Student: A lone tyrosine stands out as the only aromatic residue at this site on Spiribacter LptA, a lipopolysaccharide export protein. These are the sequences.

Target: MTRLRELGGLGTLALALLLLPATPATAQEQGPVRLSADRAEVDNRSGTSVYRGDVVLTRGPARITGEVMWVYTNEQRELERVEVEGEPATYRQQPEGDGQLVEAEAPRMEYYASGPERVLLLQGGRLWQGENQVRGETITYFVADERVEAERGADGDDRIEVTVFPEREEGG

Starting minibinder: RRIEITVYGKRSNADEMRRFFEEAAERFDARDVEIEVTEDPDDDDYVAVTLRADVADAAGPLQYALDGVAALQ

The predicted pose of the binder on its target:
Amino acid sequence: MTRLRELGGLGTLALALLLLPATPATAQEQGPVRLSADRAEVDNRSGTSVYRGDVVLTRGPARITGEVMWVYTNEQRELERVEVEGEPATYRQQPEGDGQLVEAEAPRMEYYASGPERVLLLQGGRLWQGENQVRGETITYFVADERVEAERGADGDDRIEVTVFPEREEGG
Amino acid sequence: RRIEITVYGKRSNADEMRRFFEEAAERFDARDVEIEVTEDPDDDDYVAVTLRADVADAAGPLQYALDGVAALQ
Repeated sequence: MTRLRELGGLGTLALALLLLPATPATAQEQGPVRLSADRAEVDNRSGTSVYRGDVVLTRGPARITGEVMWVYTNEQRELERVEVEGEPATYRQQPEGDGQLVEAEAPRMEYYASGPERVLLLQGGRLWQGENQVRGETITYFVADERVEAERGADGDDRIEVTVFPEREEGG
Repeated sequence: RRIEITVYGKRSNADEMRRFFEEAAERFDARDVEIEVTEDPDDDDYVAVTLRADVADAAGPLQYALDGVAALQ
């Protein structure tokens, strides 16, 4: 007998989403892409755009910041990819459910909205979640799986450093 | 905060792109508003429409303009 697990989407009916008071997040993507920048150049012919100056991009639980950001969309004007540079560029993801906040920084990042949704930290990245920290030359964070991989560029995975540091805990 | 938004699009949409920028400026209470249309020297079918303005917060006007103008195509 099939457990509700396979029918979870049917049983829960994604109605948890429908039970929430109207949010744009009911779209097929986790809500609209929102951008803040001092300057923007958008090319509707190619579906590319460039943003400069305290750039912040948000989409649902994801937030990316940097000094310069390149955004690529498909023919339906859906987000495909974001490239960002900064000192450092930053990434923040509040995962759904019981996942802990994920934060990252690197001089350069690439965010892919699908295939699967992931963030690449390039040129020396750091990613942390709660007390755990990962450092490497190239790091890939798979958003849906909440999984981290090191790129095997010149040095491979052996360069991943895992450091536990306590966050500021408030006795609360 | 001074923002500058340039959108490259079809000449046939230039007036609508300008109107979207005017609506964004009004909606977000922008000051010192400049809207320019510049022809693309490489392609007669395309123009650049640029909004320059002072706004309290850049996120709203940028998002409004990008969403509205992109939807024109």

How do they meet?

Tutor: The binder's first strand pairs with the target's backbone from Asp38 to Asn44, while its second helix lies against target Leu35 and that tyrosine, Tyr51. All structures and binding changes here are computed, with no measurement to confirm them.

Student: Do the binder mutations arginine 1 to methionine and aspartate 43 to glycine make it stickier?

Tutor: No, it is predicted to be less sticky. The original residues only graze target Asp38 and Arg45, respectively. Losing these complementary charges may matter, but the variant has no reliable pose to inspect.

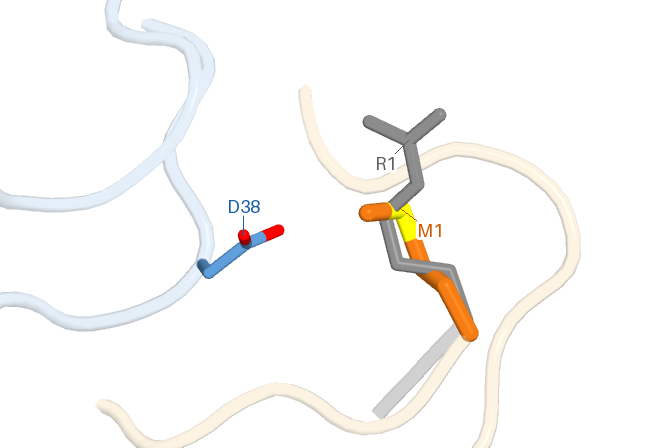
Arginine 1 to methionine, overlaid on the earlier pose near Asp38, with the old side chain gray, the new orange and target residues blue. In every panel, a dashed line is a polar contact in that particular model; the description keeps to bonds found in a majority of the models.

Student: What happens to affinity with glutamate 4 to leucine and tyrosine 46 to leucine?

Tutor: Predicted affinity falls. In the current lead, Glu4 forms a salt bridge with target Arg39, and Tyr46 rests against target Arg45. Leucine has neither charge nor ring, but the new pose is too uncertain to say which loss matters.

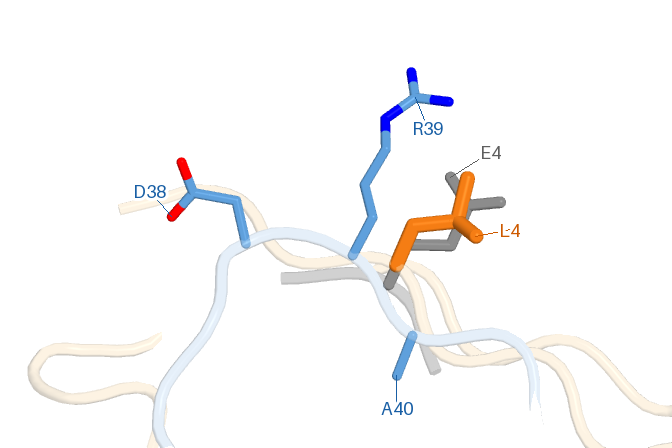
Glutamate 4 to leucine, with target Asp38, Arg39 and Ala40.

Student: Do glutamate 4 to threonine and leucine 66 to alanine improve or spoil binding?

Tutor: Neither, by prediction, so the current lead stays. Thr4 keeps the backbone hydrogen bonds to target Asp38 and Ala40 but loses the salt bridge. Ala66 no longer reaches target Tyr51, and binder Tyr8 loses its bond to target Asn44. These contacts seem dispensable here.

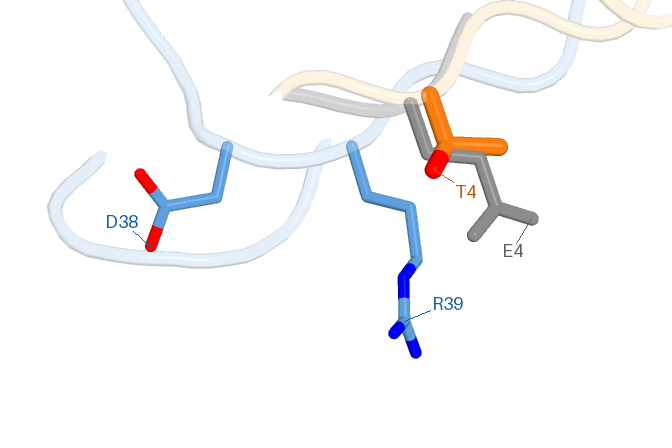
Glutamate 4 to threonine, beside target Asp38 and Arg39.

Student: Is a version with aspartate 40 to glutamate, alanine 59 to isoleucine and glutamine 63 to glycine a better binder?

Tutor: No, it is computed to be poorer, with no dependable pose. Originally, binder Asp40 pairs with target Arg45, Ala59 touches target Ser36, and Gln63 bonds to the backbone of target Val33 and Arg34. Isoleucine might crowd the interface, and glycine has no side chain for those bonds.

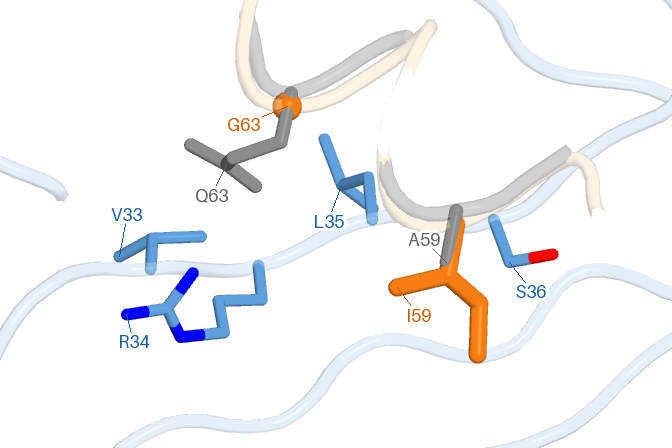
Alanine 59 to isoleucine and glutamine 63 to glycine, overlaid on the earlier pose along target Val33 to Ser36.

Student: Is complex formation favoured by glutamine 63 to asparagine and glutamine 73 to asparagine?

Tutor: It is strongly favoured in the prediction, and this becomes the current lead. Asn63 now bonds to the backbone of target Leu35 and lies against Arg34 and Leu35. Asn73 touches target Asn44 as glutamine did. The shorter amide at 63 may fit better, though neither mutation is tested alone.

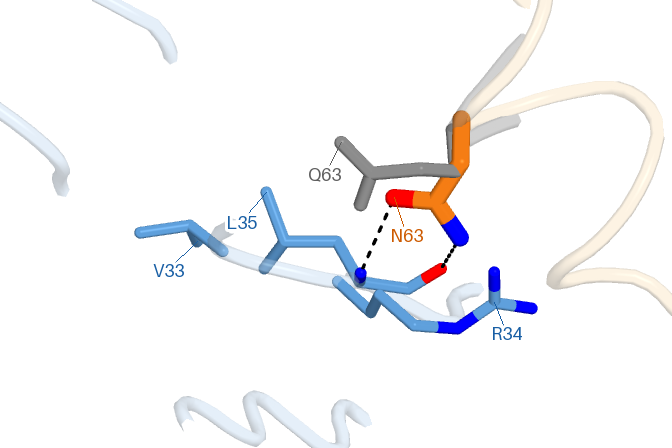
Glutamine 63 to asparagine, beside target Val33, Arg34 and Leu35.

Student: Are glutamate 4 to valine and asparagine 73 to leucine a gain or a loss?

Tutor: A predicted loss. Val4 keeps the strand pairing and touches target Arg39, without the salt bridge. Leu73 still meets target Asn44. Since threonine at 4 is tolerated, the missing charge is an incomplete explanation; hydrophobic groups may suit these polar neighbours poorly.

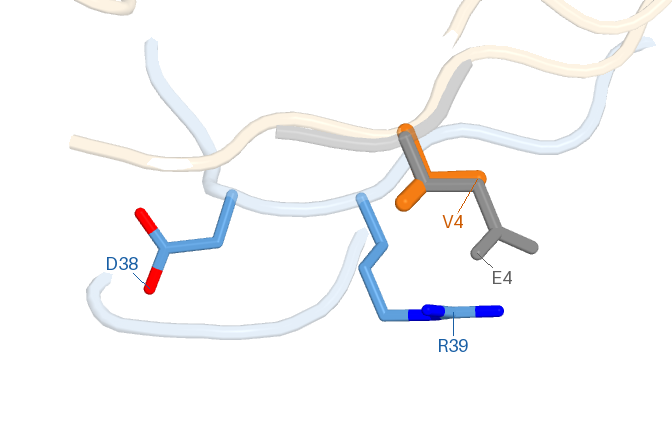
Glutamate 4 to valine near target Asp38 and Arg39, with the old binder overlaid on the new pose.

Student: Do threonine 6 to isoleucine and alanine 58 to threonine make it stickier?

Tutor: Yes, it is modelled as stickier, and both carry forward. Ile6 keeps the backbone bonds to target Ala40 and Val42 and the contact with Glu41. Where alanine hardly reaches, Thr58 touches target Ala37 and hydrogen bonds to its backbone. That may help, although binder Val7 and Leu66 lose contact with target Val42.

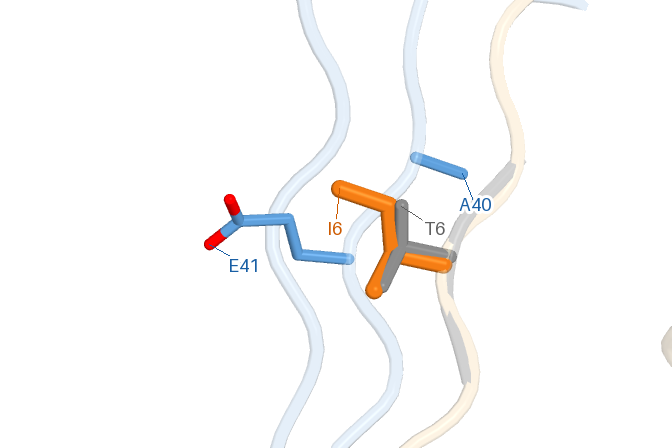
Threonine 6 to isoleucine, beside target Ala40 and Glu41.

Student: What happens to affinity with isoleucine 3 to leucine and alanine 59 to glycine?

Tutor: Predicted affinity rises, and both are kept. Position 3 still only skims target Ala37 and Asp38, while Gly59 has less contact with target Ser36 than alanine did. Binder Arg1 gains a salt bridge with target Asp54, so the benefit may be indirect.

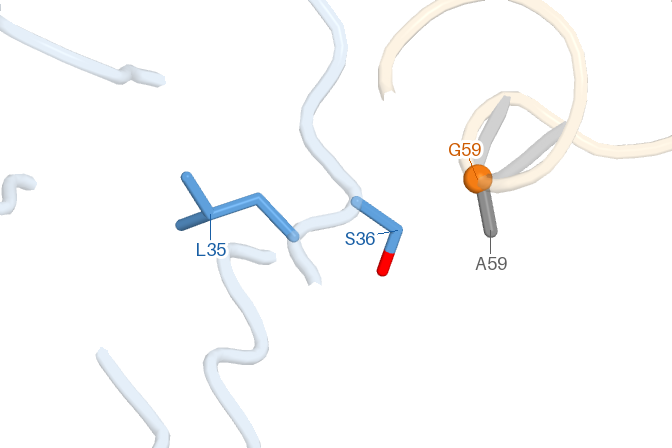
Alanine 59 to glycine, near target Leu35 and Ser36.

Student: Do leucine 62 to tyrosine and asparagine 63 to isoleucine improve or spoil binding?

Tutor: They spoil predicted binding badly. Leu62 nestles against target Leu35, Ser36 and Tyr51, whereas Tyr62 only brushes Leu35. Ile63 bonds to Leu35 through its own backbone, but the pose shifts, breaking binder Arg1's bridge to target Asp54 and Thr58's bond to target Ala37. The ring may be too bulky.

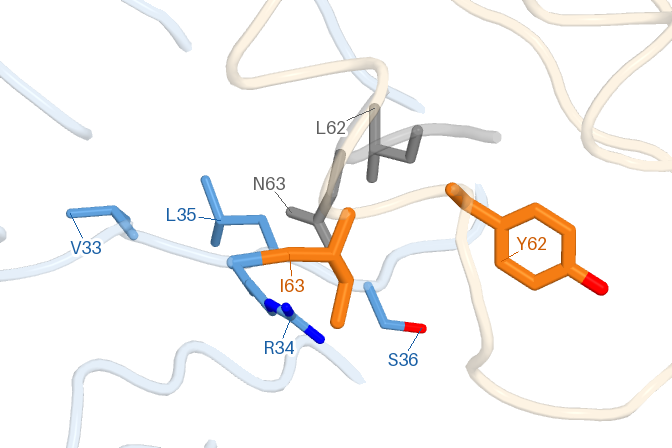
Leucine 62 to tyrosine and asparagine 63 to isoleucine along target Val33 to Ser36, with the old binder overlaid on the new pose.

Student: Do tyrosine 8 to leucine, glycine 9 to valine and alanine 48 to asparagine give a better binder?

Tutor: Yes, a better one by prediction, and the new current lead. Leu8 keeps the backbone bonds to target Val42 and Asn44 and adds contact with Arg45. Val9 grazes target Asn44, and Asn48 makes no lasting contact. Binder Val69 now touches that same Asn44, and Asn73 hydrogen bonds to it, perhaps securing this end.

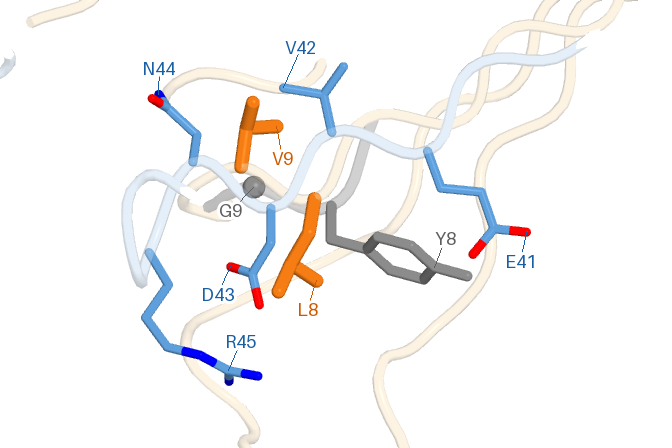
Tyrosine 8 to leucine and glycine 9 to valine, along target Glu41 to Arg45.

Student: Is complex formation favoured by arginine 2 to histidine and leucine 62 to phenylalanine?

Tutor: It is strongly disfavoured in the model. Position 2 remains marginal, near target Asp38. Phe62 keeps target Tyr51 but trades Leu35 and Ser36 for Ala37, Arg39 and Ala40. Binder Asn63 stops packing against target Leu35, and Leu66 leaves Tyr51, suggesting that a ring at 62 disturbs the helix's seating.

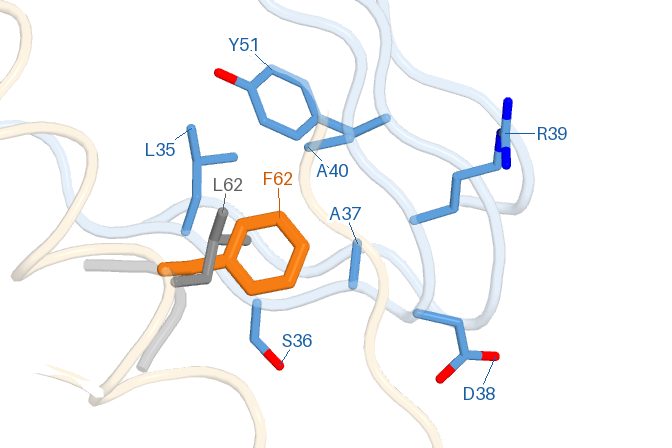
Leucine 62 to phenylalanine, with target Leu35 to Ala40 and Tyr51.

Student: Are arginine 2 to phenylalanine and leucine 8 to tyrosine a gain or a loss?

Tutor: A predicted wash, so neither is kept. Phe2 is as peripheral as arginine, and Tyr8 matches leucine's contacts. Binder Val9 gains contact with target Asn44, while Asn73 loses its bond there and binder Asp40 loses its bridge to target Arg45. Leucine 8 alone therefore seems unlikely to explain the earlier gain.

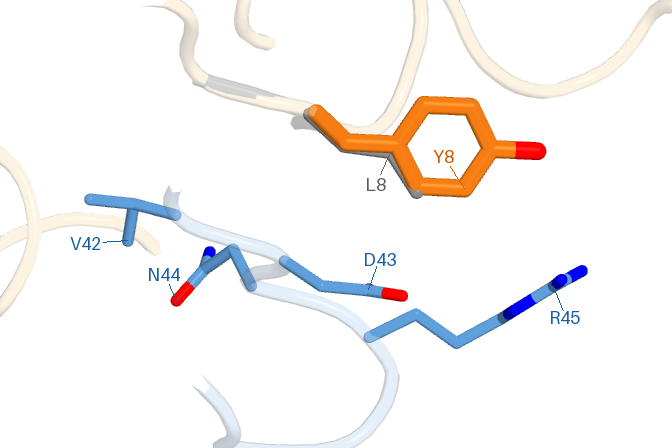
Leucine 8 to tyrosine, along target Val42 to Arg45.

Student: Do threonine 58 to proline and asparagine 73 to glutamine make it stickier?

Tutor: No, it is expected to be about equally sticky, and the current lead stays. Pro58 touches target Ala37 without the hydrogen bond. Gln73 loses the bond to target Asn44 and hardly reaches Arg77. A new bond from binder Val69's backbone to target Arg77 may compensate.

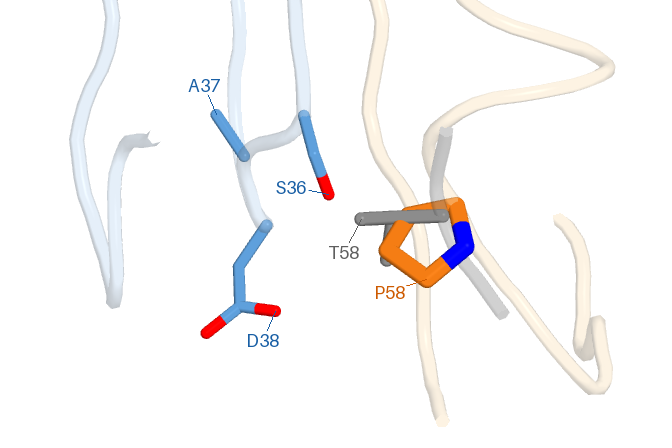
Threonine 58 to proline, near target Ser36, Ala37 and Asp38.

Student: What happens to affinity with valine 7 to leucine and leucine 66 to tryptophan?

Tutor: Predicted affinity falls sharply. Position 7 touches target Val42 either way. Leu66 sits against target Leu35 and Tyr51, but Trp66 only skims Val42, Tyr51 and Arg77, and binder Thr58 stops packing against target Ala37. With alanine tolerated at 66 earlier, excess bulk is the likely problem.

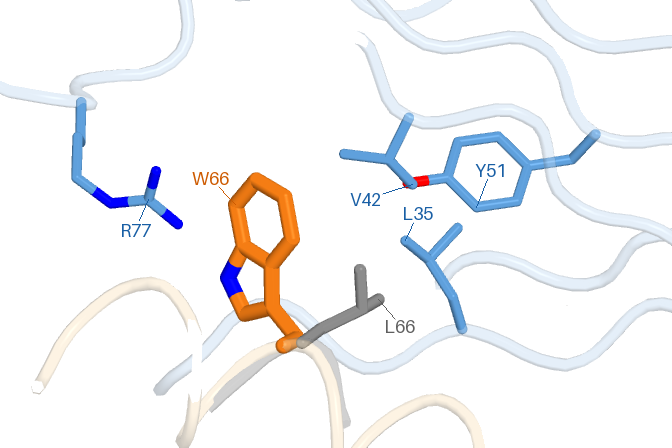
Leucine 66 to tryptophan, with target Leu35, Val42, Tyr51 and Arg77.

Student: Do glutamate 4 to asparagine, tyrosine 46 to tryptophan and leucine 62 to valine improve or spoil binding?

Tutor: Neither, by prediction, so none is kept. Asn4 retains the strand pairing without the salt bridge. Trp46 touches target Asn44 as well as Arg45. Val62 keeps only target Leu35, and binder Leu66 loses target Tyr51. A smaller side chain at 62 appears easier to accommodate than a ring.

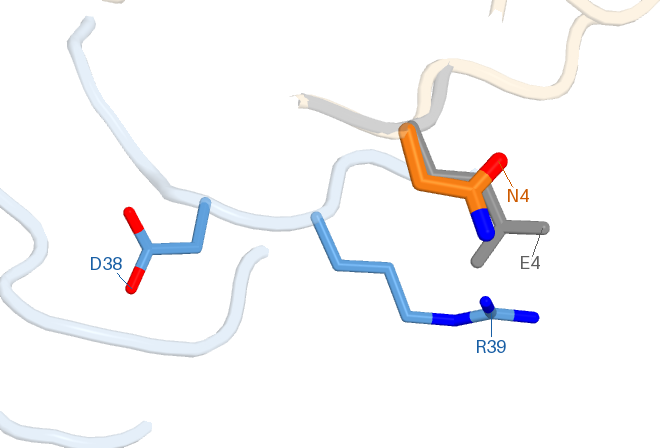
Glutamate 4 to asparagine, beside target Asp38 and Arg39.

Student: Which design is best overall?

Tutor: The one from the trial introducing Leu8, Val9 and Asn48. It is predicted to bind far better than the start, with a confidently modelled interface.

Final binder: RRLEIIVLVKRSNADEMRRFFEEAAERFDARDVEIEVTEDPDDDDYVNVTLRADVADTGGPLNYALDGVAALN

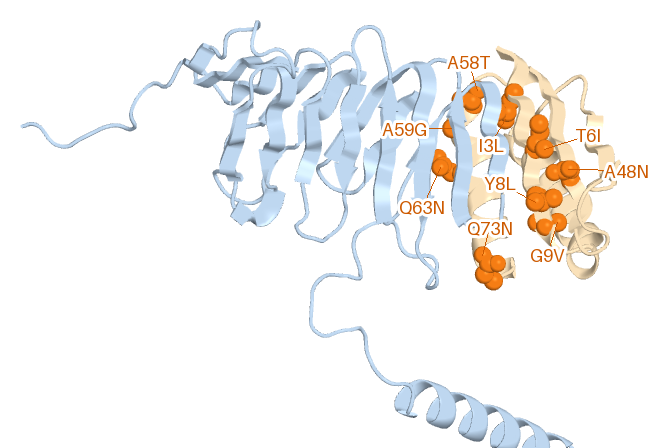
The final complex, with the target pale blue, the binder pale orange and side chains that differ from the start as orange spheres.

Student: What does this target want from a binder?

Tutor: The predictions favor a strand pairing with the target's Asp38 to Asn44 through the backbone at binder positions 4, 6 and 8. Polar side chains suit 4, isoleucine suits 6, and leucine or tyrosine suits 8. Around it, they favor binder Arg1 near target Asp38 and Asp54, with binder Asp40, Asp43 and an aromatic at 46 near target Arg45.

On the helix side, they favor modest aliphatic residues at 62 and 66 over target Leu35 and Tyr51, asparagine at 63 for Leu35's backbone, threonine or proline at 58, a tiny residue at 59 and an amide at 73. Because every mutation comes with others, individual roles remain inferences. The clearest thing to avoid is an aromatic ring at 62 or 66, which accompanies every large predicted loss.